# Fitting an antibody Fv to a Streptomyces CdiI-domain protein

One arginine stands out in this site, set among methionines and acidic side chains on a largely helical surface. It belongs to the target, a CdiI immunity protein domain-containing protein from Streptomyces.

Target sequence: MTGRDMSDRDMSDRELIEMVRDRTGMFGLNGSYYPTAMFLTGLDLGTSGRLLDGFREWLLARKGEESSFTWMLLVIEDAFPGTGPRHWASLTESQQQSAVDHLFDLLIAFLVERQPAGR

Starting antibody Fv: VH: QVQLVQSGAEVKKPGSSVKVSCKASGGTFNSFAISWVRQAPGQGLEYLGYIVVYVGFTNYNEKFKGRVTITADKSTSTAYMELSSLRSEDTAVYYCAREVPTSEEGSTGLDVWGQGTMVTVSS VL: DVVMTQSPLSLPVTLGQPASISCRSSQSLVDGRGDSLLNWFQQRPGQSPRRLIYKASTRSSGVPDRFSGSGSGTDFTLKISRVEAEDVGVYYCMQRVYYPPTFGQGTKLEIK

Modelled complex:
Amino acid sequence: MTGRDMSDRDMSDRELIEMVRDRTGMFGLNGSYYPTAMFLTGLDLGTSGRLLDGFREWLLARKGEESSFTWMLLVIEDAFPGTGPRHWASLTESQQQSAVDHLFDLLIAFLVERQPAGR
Amino acid sequence: QVQLVQSGAEVKKPGSSVKVSCKASGGTFNSFAISWVRQAPGQGLEYLGYIVVYVGFTNYNEKFKGRVTITADKSTSTAYMELSSLRSEDTAVYYCAREVPTSEEGSTGLDVWGQGTMVTVSS
Amino acid sequence: DVVMTQSPLSLPVTLGQPASISCRSSQSLVDGRGDSLLNWFQQRPGQSPRRLIYKASTRSSGVPDRFSGSGSGTDFTLKISRVEAEDVGVYYCMQRVYYPPTFGQGTKLEIK
């Protein structure tokens, strides 16, 4: 306990995601859904797959049924119930903002549930 | 009491490279973002880029695209900035500065600065 | 890039008198939370910059209360209520809403 000095503490994945959400302009993000999702995929690669580990499965559990969708599509489906892939291909600017907000809400909720118990 | 201590002054020839180090003590280095800022003699401040140490994410000012590389070594709590293809106009003091990731007090940037490293580019 | 314009660029001040420095941004600095992400830095002769103010009006730890920041959106002001000898130096505003972060040209404060 007392051996965890200032140099030894790791930033949490939740803190990283909150930083991105709070400072999107610093990360080159403009509120478009797929560029934001691709950026998060890039962060996940930078953590060797740890950041998003279990997220797709968590989304499937939330959906309550099986699906072949990527986590990106599972998020959009959750954001716009009753819609399908045709609608998701041409989201309006407002819908993209809603999807991005929803993505961050879901990802943060997942990360909270995964930590500290999920460690 | 976070401190950033930078490597010593350098004299370089045009066309060469320089690598400046920035060693952190105090605080949790892995939770820092480290920014690099320069100041030419008698001039203002110019932002170069940053690294988010936790994941190794970097972003560079487009003005320096292809010439600047920022890295971090978690095991030594040290960030590095390398500037290549040096020109006389790159003569400046180079600073590292940190930002913590939280939205509390420090999340708004550059709360702790290194002492600066003078890089002189001359023939 | 967002242009940050400071005025005045040179500010001679009598000891004990107030000083005021203006900073204007070419774009609004209000973030999604409603905060204006404008920082003020002081650079004393021969020293590194030191953050004085963040979020336009919040003083950094250890900064004397004679320093205050105000403004929002595009127009910001740094005030020193009573200038002291140690306040000599160059003052910079900086935005960090848009990449890259950009600084004002600096305001050189001198005792006359």

Numbering runs sequentially along each chain, and antibody residues are labeled heavy or light. At the start, that arginine, target Arg23, forms a salt bridge with heavy Glu99, while heavy CDR2 covers target Leu16, Met19, Met26 and Phe27. All structures here are modeled, so every effect on binding is a prediction.

## Heavy G26F and V52W

Heavy G26F with heavy V52W is computed to be unfavorable. In the starting design, heavy Gly26 has no steady target contact, while heavy Val52 rests against target Met19 and Phe27. The mutant cannot be placed reliably on the target. Tryptophan may crowd the patch that valine fits, but neither swap is tested alone.

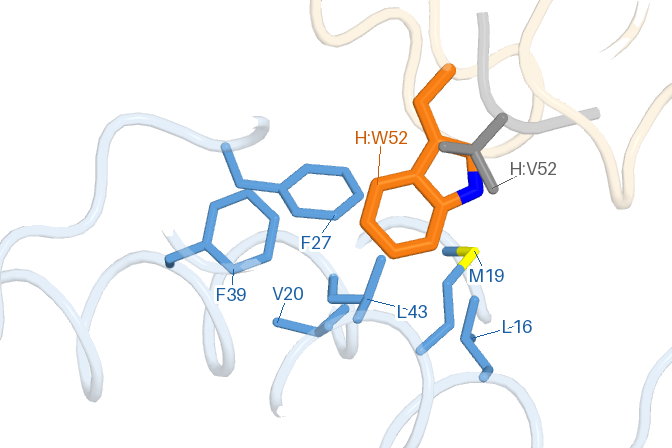
Heavy V52W, with the old side chain gray, the new one orange, and target residues including Met19 and Phe27 blue. In every panel, a dashed line is a polar contact in that particular model; the text counts only contacts that most of the models share.

## Heavy E99D and light R96K

Pairing heavy E99D with light R96K is computed to be unfavorable. Heavy Glu99 and light Arg96 both lie by target Arg23, one attracting it and the other sharing its charge. Aspartate shortens the acid's reach and lysine keeps the positive charge, although the mutant's uncertain placement leaves that explanation tentative.

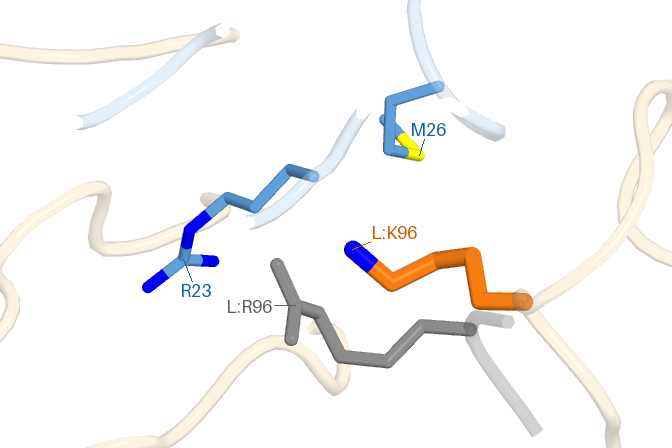
Light R96K beside target Arg23 and Met26.

## Heavy Y54R

The computed effect of heavy Y54R is unfavorable, so the starting design stays. The tyrosine lies along target Met11, Ser12, Asp13 and Leu16, hydrogen bonding to Asp13 and the Met11 backbone. Arginine yields no dependable model of the complex; perhaps a flexible chain cannot replace the ring's broad face.

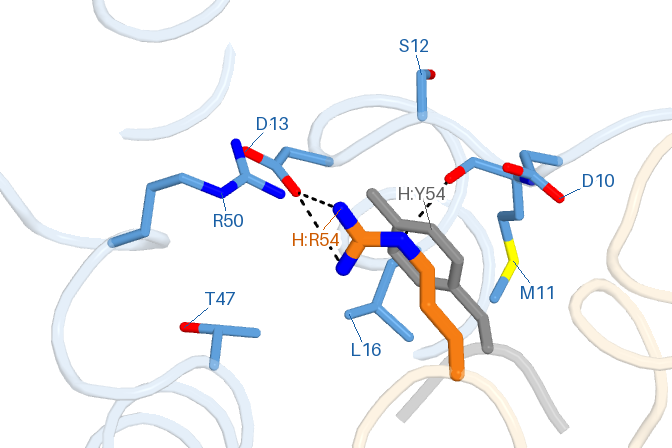
Heavy Y54R with target Met11, Asp13, Leu16 and Arg50.

## Heavy P101Y

Heavy P101Y is computed to be strongly favorable and becomes the best design so far. The CDR3 proline touches target Met11 and Met19, with a backbone hydrogen bond to Arg23. Tyrosine instead spreads across target Glu15, Glu18, Met19 and Asp22 and hydrogen bonds to Asp22. A ring with a polar tip seems well matched to this partly greasy, partly acidic helix.

Nearby, heavy Ser103 gains hydrogen bonds to target Glu15 and Glu18, and heavy Glu104 pairs with target Arg9. In exchange, light Arg33 loses its salt bridge to target Asp22, and heavy Val52 leaves target Phe27.

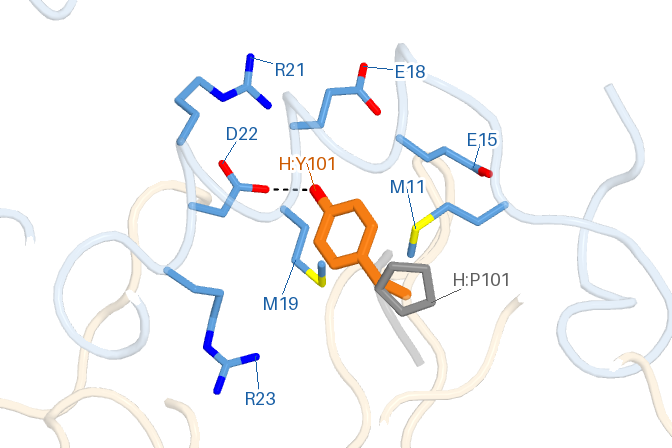
Heavy P101Y with target Glu15, Glu18, Met19 and Asp22.

## Heavy A33I and light R96D

Together, heavy A33I and light R96D are computed to be favorable, and both carry forward. Isoleucine reaches target Met19, where alanine has no steady contact. Light Asp96 keeps the backbone hydrogen bond to target Arg23 and replaces a close pair of positive charges with a salt bridge. Heavy Tyr54 also gains a hydrogen bond to the target Asp13 backbone. Packing and charge pairing may both contribute, but their shares cannot be separated.

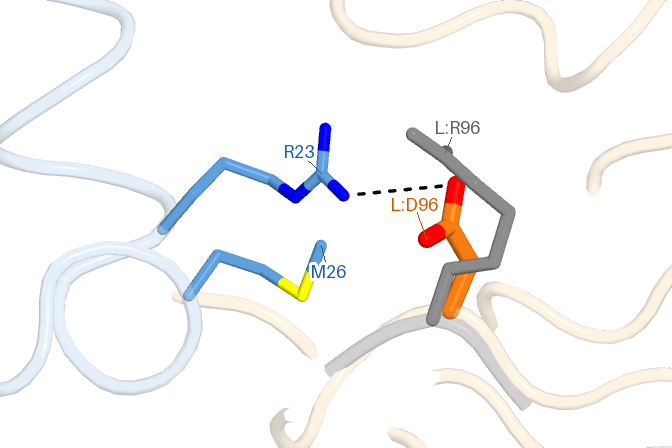
Light R96D beside target Arg23 and Met26.

## Heavy V100S and Y101L

The mutant carrying heavy V100S and Y101L is computed to be strongly unfavorable. Serine gives up valine's packing against target Ser7 and only grazes Asp8. Leucine touches target Met11 and Met19 but lacks tyrosine's contacts with Glu15, Glu18 and Asp22. Heavy Thr28 and Ser31 lose hydrogen bonds too. Uncovering the acidic helix is a plausible cost, though either swap could contribute.

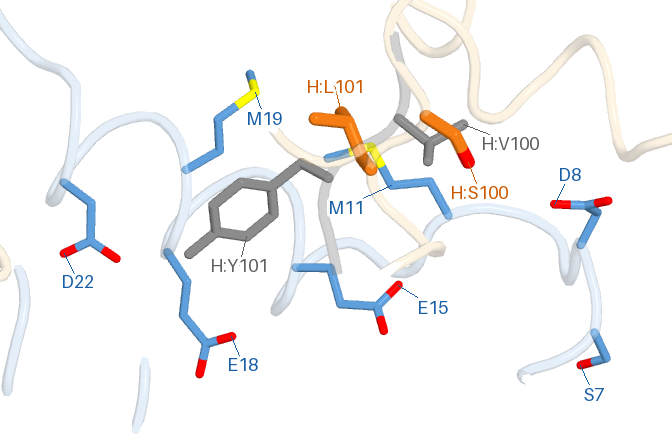
Heavy Y101L and V100S with target Ser7, Glu18, Met19 and Asp22.

## Heavy Y50R

Heavy Y50R is computed to be about neutral and is not kept. Arginine still lies against target Met26, but drops tyrosine's hydrogen bond to that backbone and brings positive charge near target Arg23. These contacts suggest a penalty and do not explain the unchanged result.

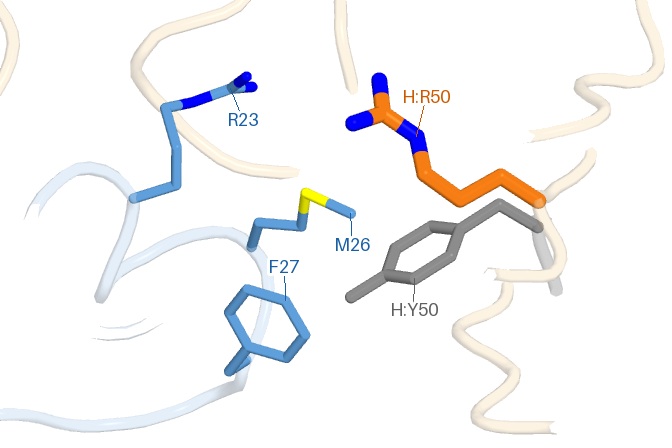
Heavy Y50R with target Arg23, Met26 and Phe27.

## Heavy S103Y and S107Y

Combining heavy S103Y and S107Y is computed to be unfavorable. The serine side chains hydrogen bond to target Glu18 and Arg23, respectively. The tyrosines add packing along the helix and bond instead to target Arg14 and the Met19 backbone. The original polar pairings may be worth more than the added surface, although the contacts alone do not settle it.

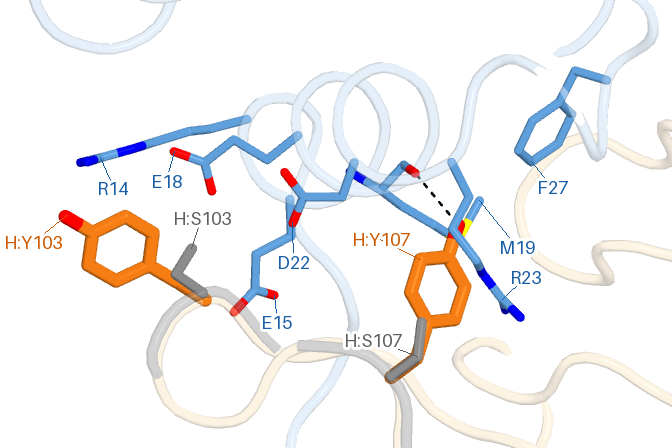
Heavy S103Y and S107Y with target Arg14, Glu18, Met19 and Arg23.

## Heavy G27Y and Y54K

For heavy G27Y with Y54K, the computed outcome is unfavorable. Heavy Tyr27 rests on target Ser7, which glycine only brushes. Heavy Lys54 forms a salt bridge with target Asp13 but also approaches target Arg50, and heavy Thr28 loses contacts with target Asp8 and Asp10. Taken with Y54R, this suggests that heavy position 54 suits tyrosine better than a cation.

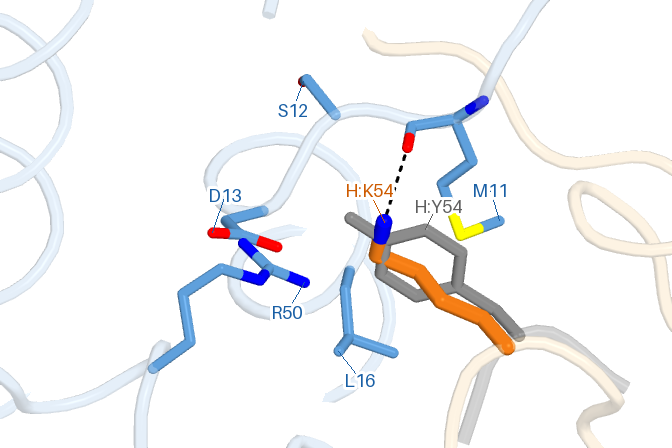
Heavy Y54K with target Met11, Asp13, Leu16 and Arg50.

## Light G32I

Light G32I makes little computed difference, and glycine stays. A hydrogen bond between this CDR1 backbone and that of target Asp22 gives way to packing on the same residue, while light Arg33 comes near target Arg21. The gains and losses may simply cancel.

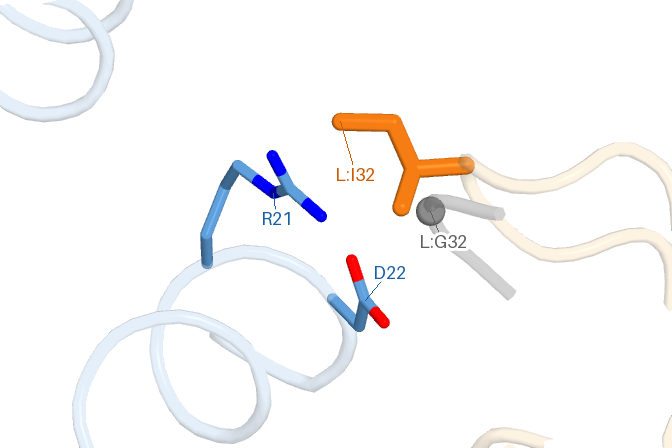
Light G32I beside target Arg21 and Asp22.

## Heavy T28S and Y101K

Heavy T28S with Y101K is computed to be strongly unfavorable. Serine keeps contact with target Arg9 but loses threonine's hydrogen bonds to the Ser7 and Asp8 backbones. Lysine lies along target Glu18 and Met19 without forming a salt bridge, and tyrosine's bond to Asp22 disappears. Heavy Ser103 also releases target Glu18. Opposite charge alone seems a poor substitute for the ring, though the accompanying swap clouds the comparison.

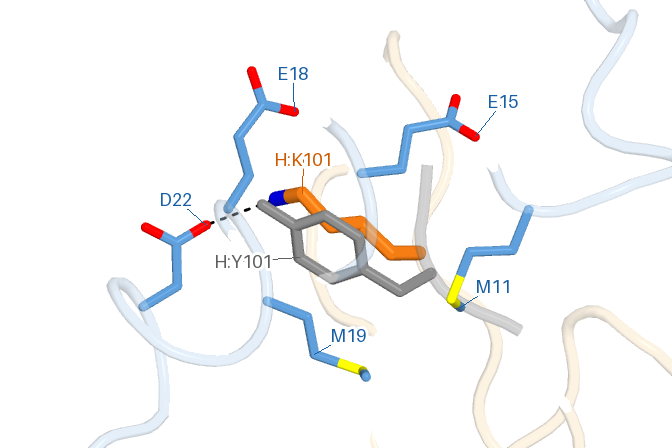
Heavy Y101K with target Glu15, Glu18, Met19 and Asp22.

## Heavy F32Q

The swap heavy F32Q is computed to be roughly neutral and is left behind. Phenylalanine only skims target Ser7, and glutamine finds no steady partner. Although heavy Ser31 and Ser107 lose some contact, this position appears peripheral.

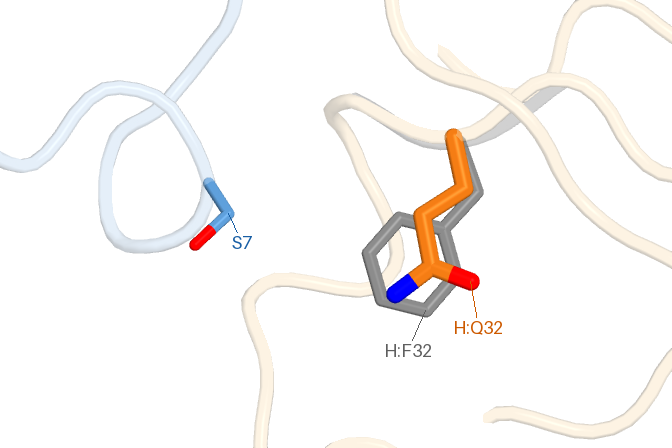
Heavy F32Q near target Ser7.

## Heavy V52I and light G32Y

Heavy V52I plus light G32Y is computed to be level with the best design so far, which stays unchanged. Isoleucine adds target Phe27 to valine's contact with Met19. Light Tyr32 covers target Arg21 and Asp22 while keeping the backbone bond. Heavy Ser31 and Tyr54, however, lose hydrogen bonds to the target backbone, perhaps offsetting the extra packing.

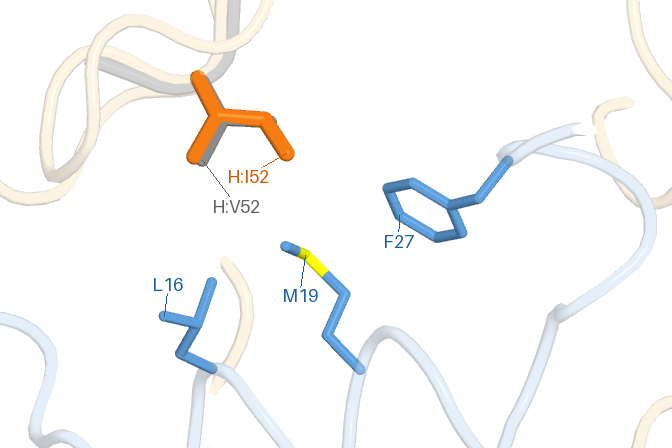
Heavy V52I with target Leu16, Met19 and Phe27.

## Heavy R98H and light Y99F

Heavy R98H with light Y99F is computed to be favorable, and both swaps are kept. Histidine hydrogen bonds to target Ser7, which arginine scarcely reaches. Light Phe99 retains the packing against target Met26 and adds a backbone hydrogen bond to Gly25. Heavy Gly27 gains a bond to target Asp8, and light Val97 gains one to target Met26. Both regions seem to seat more closely, but neither swap can take sole credit.

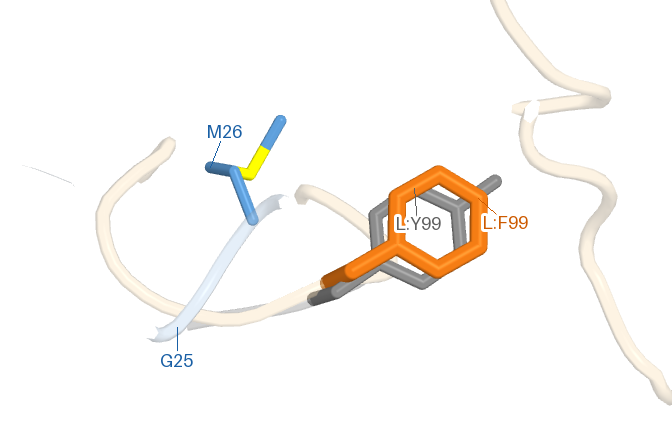
Light Y99F beside target Gly25 and Met26.

## The resulting design

The best design overall carries heavy A33I, R98H and P101Y with light R96D and Y99F. It is computed to be far more favorable than the start, and its interface is predicted with confidence.

Final Fv: VH: QVQLVQSGAEVKKPGSSVKVSCKASGGTFNSFIISWVRQAPGQGLEYLGYIVVYVGFTNYNEKFKGRVTITADKSTSTAYMELSSLRSEDTAVYYCAHEVYTSEEGSTGLDVWGQGTMVTVSS VL: DVVMTQSPLSLPVTLGQPASISCRSSQSLVDGRGDSLLNWFQQRPGQSPRRLIYKASTRSSGVPDRFSGSGSGTDFTLKISRVEAEDVGVYYCMQDVYFPPTFGQGTKLEIK

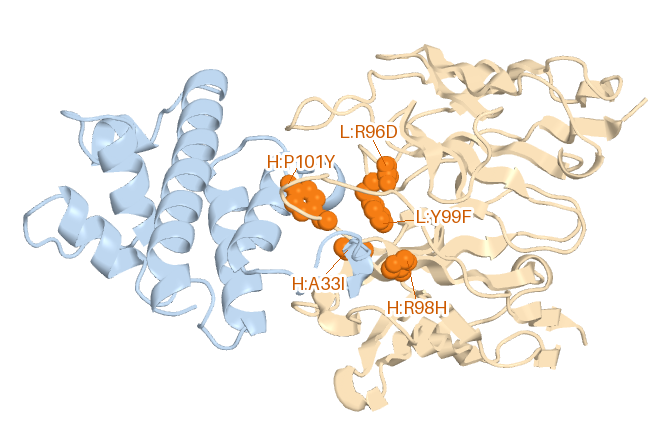
The whole final complex, with the target pale blue, the antibody pale orange, and side chains that differ from the start as orange spheres.

## What this target wants from a binder

The predictions most clearly favor tyrosine at heavy 101, spanning the target helix from Glu15 to Asp22, and at heavy 54, against target Met11 through Asp13 and Leu16. Around target Arg23, they favor acids at heavy 99 and light 96. Modest aliphatic side chains at heavy 33 and 52 cover target Met19, phenylalanine at light 99 meets target Met26, and histidine at heavy 98 reaches target Ser7. Apart from the tyrosines, these preferences rest on paired swaps.

The same predictions argue against cations at heavy 54 and, less directly, against leucine or lysine at heavy 101, tryptophan at heavy 52, and replacing both heavy Ser103 and Ser107 with tyrosine. Heavy 32, heavy 50 and light 32 tolerate the swaps tried. Overall, the models favor side chains that cover the methionines while preserving nearby hydrogen bonds and pairing the target's arginine with negative charge.